# Designing a minibinder for a winged helix protein

The target is a winged helix DNA-binding domain-containing protein from Polynucleobacter meluiroseus.

Target sequence: MEFINIMENTRFKKELPSYLRFIQLVESIGLMKLSPELDDLEAHLLDRIAINALSGTHVQIGEMLALSQLGSQATIHNRIKRLTANGYLSVRIDQADARRKYLIPTSLAKKRFDVLSKALNKAVLGA

Starting binder: SEEDELVEVVRRIQNGQRVSRRALSRAVKYVAKLVKELEKEGGEEAAELAFELLGILLTLYHYAKRRYPSIARRIRAVFRILVEQILRR

Every structure and binding outcome here is a computed prediction, and none has been measured experimentally.

## Leu34→Phe/Arg76→Ala

What happens with a larger side chain in the binder's second helix and a smaller one in its fourth? Predicted affinity is lower. Leu34 rests on the target's Ile6, whereas Phe34 meets Glu2 and Phe3 instead, and Ala76 gives up arginine's faint contact with target Leu31. Either mutation could be responsible. The starting binder remains the working design.

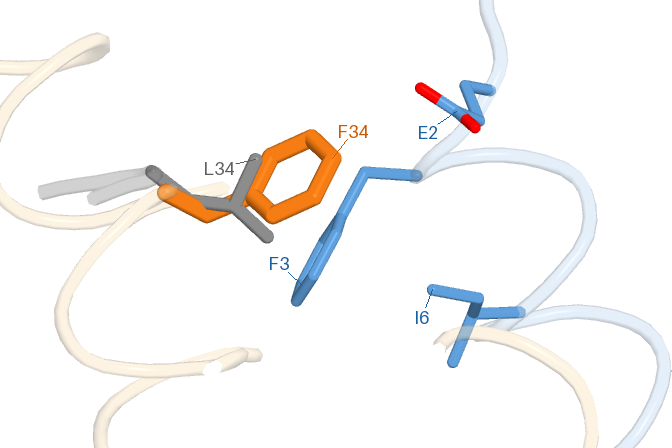
Leu34→Phe with target Glu2, Phe3 and Ile6; close-ups show old side chains in gray, new ones in orange and target residues in blue. Only one of the repeated predictions is pictured each time, with dashes for its possible hydrogen bonds; the text counts only contacts that most of the models share.

## Gly55→Pro

How does proline fare in the third helix? It is predicted to destabilize the complex. Like glycine, it only grazes the target's Gln24, but nearby binder Glu52 loses target Lys14, and binder Leu54 loses Ser28. Proline cannot donate a backbone hydrogen bond, so it may distort this helix.

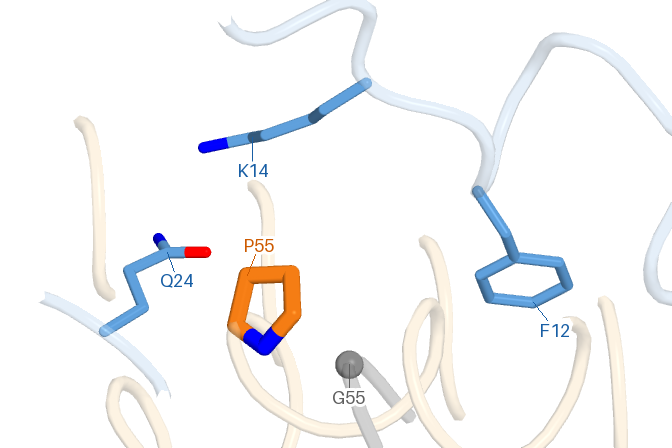
Gly55→Pro with target Phe12, Lys14 and Gln24.

## Val7→Thr/Phe51→Ile

What about threonine in the first helix and isoleucine in the third? This design is a far poorer predicted binder, with no reliable placement on the target. Val7 has no lasting contact to lose, while Phe51 nestles among the target's Arg21, Leu25, Lys122, Ala123 and Leu125. Losing that ring is the likelier cause, though the pair does not isolate it.

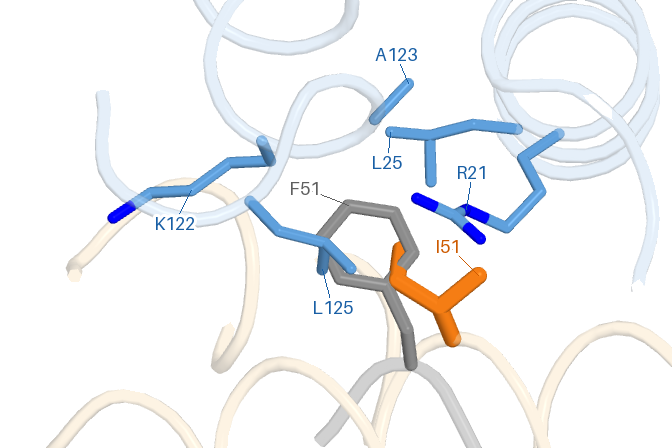
Phe51→Ile with target Arg21, Leu25, Lys122, Ala123 and Leu125.

## Phe51→Gln

How does a polar side chain do at the same position? The mutation is computed to be unfavorable. Gln51 keeps the contact with target Arg21 and hydrogen-bonds to Gln24, but lets go of Leu25, Lys122, Ala123 and Leu125. A hydrogen bond apparently cannot replace a broad nonpolar fit. Phe51 stays.

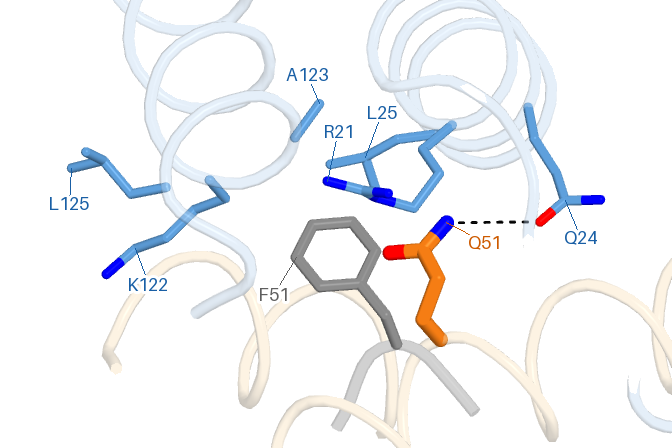
Phe51→Gln with target Arg21, Gln24, Leu25, Lys122, Ala123 and Leu125.

## Glu3→Asp/Glu44→Asp

Does shortening two acidic side chains matter? The pair is predicted to be harmless, with no gain either, and is not kept. Position 3 loosens its contact with target Ile6, and position 44 brushes Gly126 instead of Leu125. Binder Glu52 also loses its hydrogen bond to the backbone of target Lys14, suggesting that this bond is dispensable.

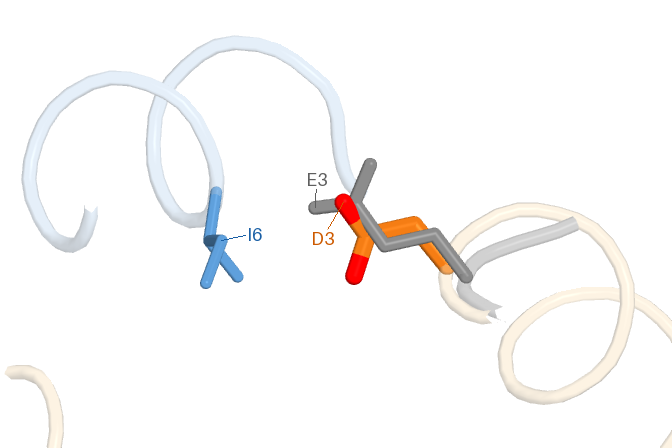
Glu3→Asp with target Ile6, the old binder overlaid on the new pose.

## Leu87→Gln

What does glutamine do near the end of the fourth helix? Predicted affinity drops. Leu87 lies against the target's Lys118 and Ala119; Gln87 keeps Lys118 and makes a backbone hydrogen bond to Lys122, but loses Ala119. Leucine probably suits the nonpolar surface of an alanine and a lysine stem better. Binder Glu48 also ends up near the like-charged target Glu15.

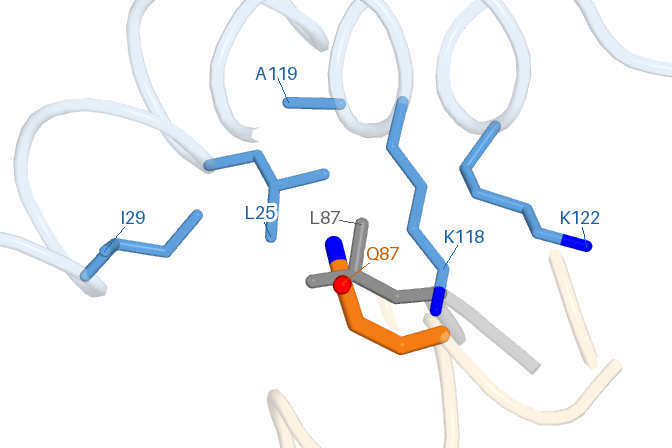
Leu87→Gln with target Leu25, Ile29, Lys118, Ala119 and Lys122.

## Val7→Ile/Leu53→Met/Leu54→Tyr

What follows from these mutations in the first and third helices? They are predicted to destabilize the complex severely, leaving its arrangement uncertain. Of the original residues, only Leu54 holds steadily to the target, at Gln24, Leu25 and Ser28. Tyrosine may be too bulky against that helix, although the other mutations could also disturb the binder's fold.

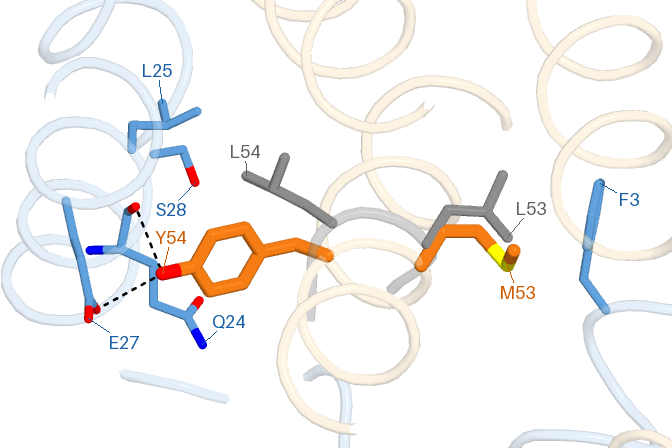
Leu54→Tyr and Leu53→Met with target Phe3, Gln24, Leu25, Glu27 and Ser28.

## Gly55→Leu

How does leucine compare with glycine here? The design is a poorer predicted binder. Leu55 reaches the target's Phe12, and binder Gln14 gains hydrogen bonds with Arg11, while binder Glu52 parts from Lys14. These contacts do not clearly explain the decline. Since proline also scores below glycine, position 55 may have little room for a side chain.

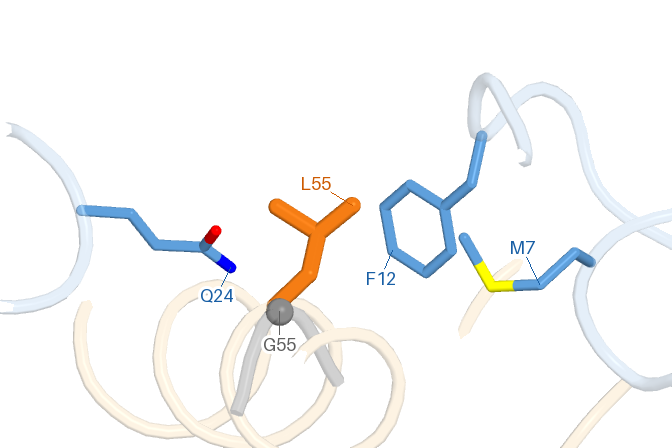
Gly55→Leu with target Met7, Phe12 and Gln24.

## Phe51→Leu/Leu87→Tyr

What if position 51 gives up a ring and position 87 gains one? Predicted affinity is far lower, and no trustworthy complex emerges. Both original residues meet the target's last helix, Phe51 at Lys122 and Ala123, Leu87 at Lys118 and Ala119. Leucine may underfill one site or tyrosine crowd the other; their effects cannot be separated.

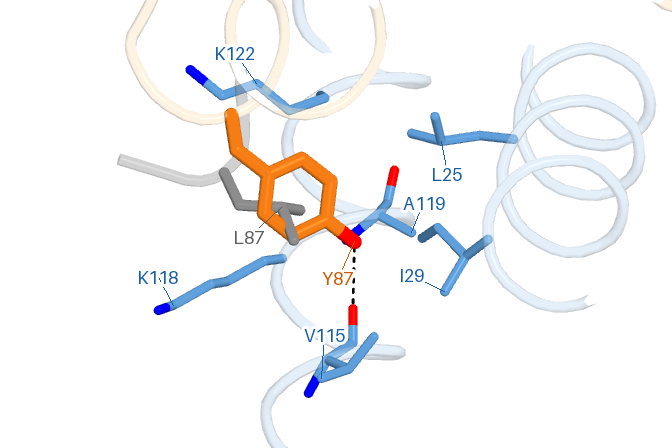
Leu87→Tyr with target Leu25, Ile29, Val115, Lys118, Ala119 and Lys122.

## Glu37→Lys/Phe79→His

What comes of a charge reversal in the second helix and histidine in the fourth? Predicted affinity is essentially unchanged, so the working design stands. Lys37 removes a like-charge pairing with target Glu2 but finds no steady partner. His79 hydrogen-bonds to target Ser28 and loses phenylalanine's contact with Leu31. The effects may each be small, or may cancel.

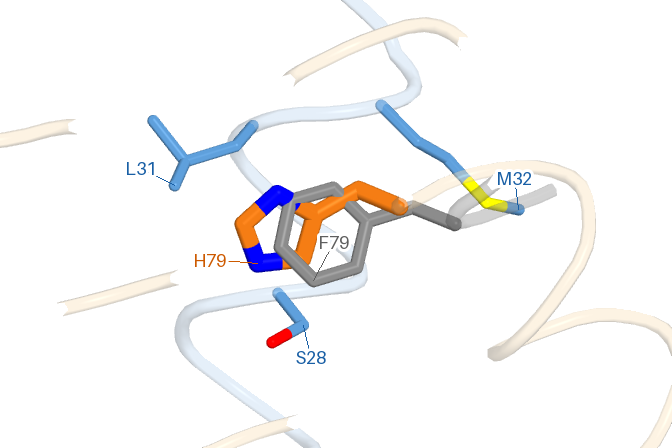
Phe79→His with target Ser28, Leu31 and Met32.

## Arg80→Leu

How does leucine do in place of this fourth-helix arginine? It is predicted to be harmful. Both side chains lean on the target's Met32, so the contacts offer little explanation. Arginine may be better suited because its long stem can cover methionine while its charged tip stays in water. The starting binder is still the working design.

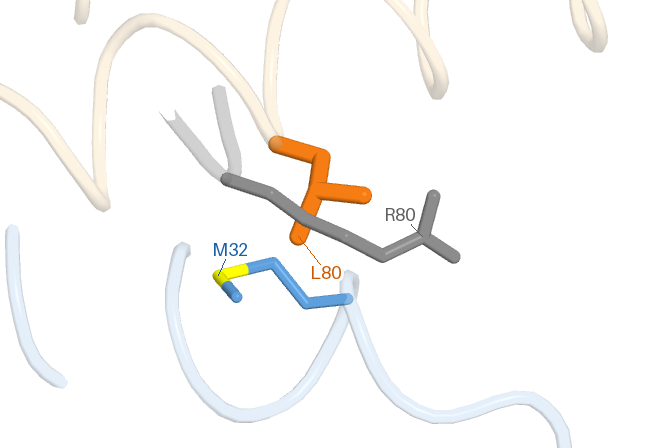
Arg80→Leu with target Met32.

## Glu3→Leu/Val7→Phe

What do two larger nonpolar surfaces in the first helix bring? This design is a better predicted binder. Previously Glu3 touches target Ile6 and Val7 has no steady partner; now Leu3 and Phe7 both sit against the target's Arg11 and Phe12. Binder Leu49 also gains Met7 and Phe12, and binder Glu41 gains Met7. A hydrophobic cluster around Phe12 plausibly explains the improvement, though neither mutation can claim it alone. This becomes the working design.

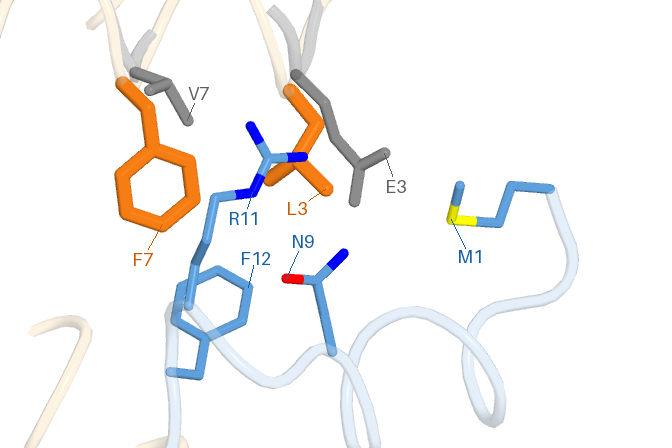
Glu3→Leu and Val7→Phe with target Met1, Asn9, Arg11 and Phe12, the old binder overlaid on the new pose.

## Phe7→Glu/Leu58→Asn

What if positions 7 and 58 become polar? The pair is computed to be strongly unfavorable. Glu7 still touches target Phe12 but loses Arg11, despite their opposite charges, and binder Leu3 loses Arg11 too. In the third helix, Asn58 abandons leucine's contacts with target Gln24 and Glu27 and merely skims Leu31. Nonpolar coverage thins in two places, and either may matter. Neither mutation is kept.

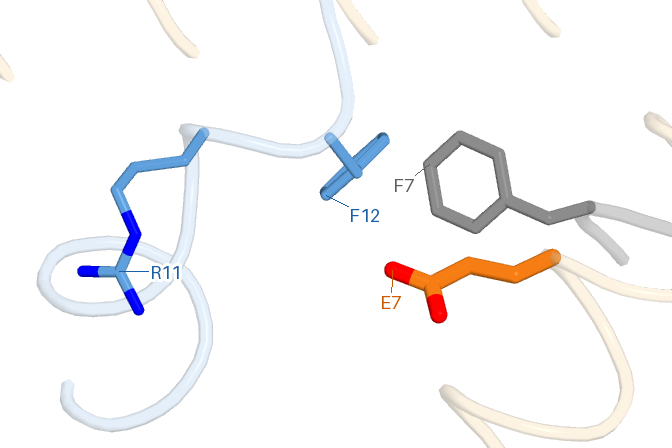
Phe7→Glu with target Arg11 and Phe12.

## Glu48→Lys/Leu49→Met/Leu54→Val

How do these three mutations along the third helix fare? Together they are predicted to stabilize the complex. Glu48 forms a salt bridge with the target's Lys13, whereas Lys48 forms one with Glu15. Met49 preserves leucine's contacts with target Phe3, Met7 and Phe12, and the smaller Val54 keeps Gln24 while releasing Leu25 and Ser28. The new charge pairing or an easier fit could be responsible. All three enter the working design.

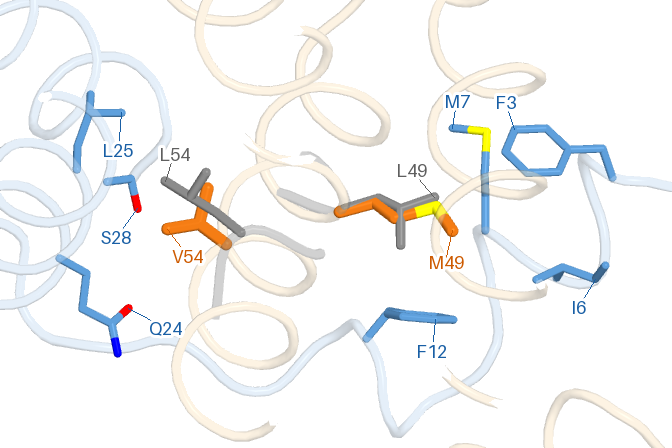
Leu49→Met and Leu54→Val with target Phe3, Ile6, Met7, Phe12, Gln24, Leu25 and Ser28.

## Phe79→Leu

What does leucine do at position 79? Predicted affinity is higher, and the mutation is carried forward. Leu79 stays against the target's Ser28 and drops the contact with Leu31. No new contact explains the gain; perhaps a smaller nonpolar side chain sits more comfortably there. As with histidine earlier, reaching Leu31 from this position seems unnecessary.

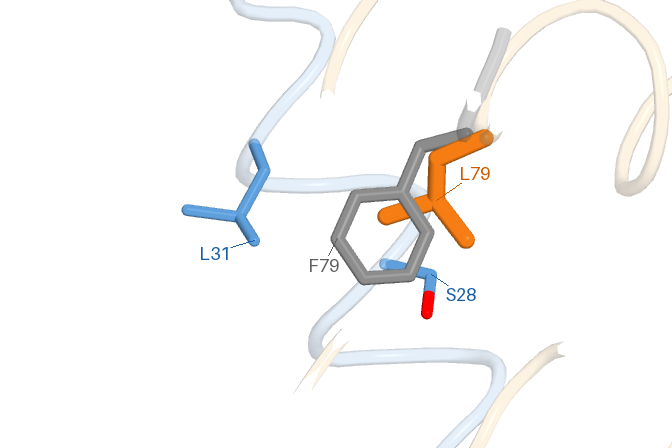
Phe79→Leu with target Ser28 and Leu31.

## Asp4→Ser

What happens when this first-helix aspartate becomes serine? The mutation is predicted to be harmful. In the working design, Asp4 forms a salt bridge with the target's Arg11, which the uncharged Ser4 cannot make. Binder Phe7 also loses Arg11, and binder Leu3 loses Asn9 and Phe12, despite some new contacts elsewhere. The salt bridge may hold the target's loop against these nonpolar neighbors. Asp4 stays.

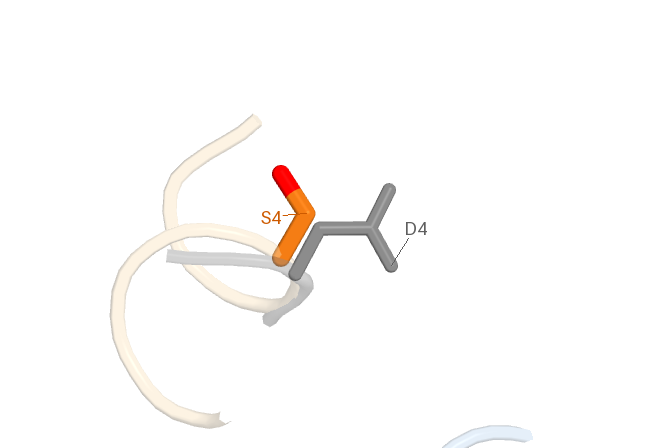
Asp4→Ser, with the old binder overlaid on the new pose and no target residue near enough to draw.

## Leu34→Met/Leu38→Lys

What about replacing two leucines in the second helix? The complex is predicted to be less stable. Both leucines cover the target's Phe3; Met34 still does, but Lys38 makes no lasting contact. The salt bridge from binder Asp4 to target Arg11 also disappears. A charged residue probably suits this aromatic neighbor poorly, although methionine may contribute. The working design is retained.

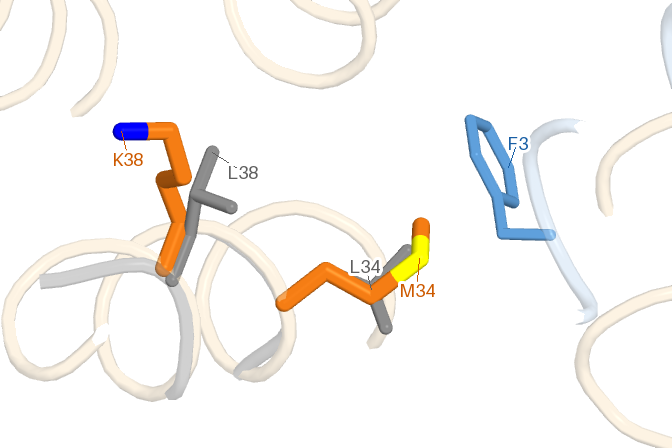
Leu34→Met and Leu38→Lys with target Phe3, the old binder overlaid on the new pose.

## The resulting binder

The best design carries Glu3→Leu/Val7→Phe/Glu48→Lys/Leu49→Met/Leu54→Val/Phe79→Leu. It is a far better predicted binder than the start, and its interface is modelled with confidence.

Final binder: SELDELFEVVRRIQNGQRVSRRALSRAVKYVAKLVKELEKEGGEEAAKMAFELVGILLTLYHYAKRRYPSIARRIRAVLRILVEQILRR

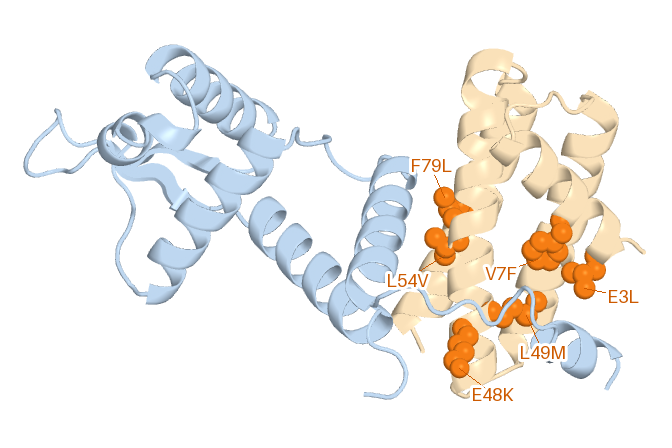
The whole final complex, with the target pale blue, the binder pale orange and side chains that differ from the start as orange spheres.

## What this target wants

The predictions favor nonpolar coverage of the target's N-terminal region. Binder Leu3, Phe7 and Met49 gather around target Phe12, while Leu34, Leu38 and Met49 cover Phe3. Charged residues border this patch, with binder Asp4 paired to target Arg11, Glu45 to Lys13 and Lys48 to Glu15; only Asp4 is tested alone.

Against the target's helices, the predictions favor an aromatic Phe51 between Arg21, Leu25 and the C-terminal end, with Leu87 on Lys118 and Ala119. Binder Val83 and Ile86 also cover target Leu25, though neither is varied. Modest nonpolar side chains appear to suit positions 54, 58 and 79 along target Gln24, Glu27 and Ser28, with glycine at 55 and arginine at 80.

The predictions argue against glutamine at 51 or 87, proline or leucine at 55, leucine at 80 and serine at 4. Tyrosine at 54 or 87, aliphatic replacements for Phe51, and polar residues at 7, 38 or 58 are also suspect, although each appears only alongside other mutations.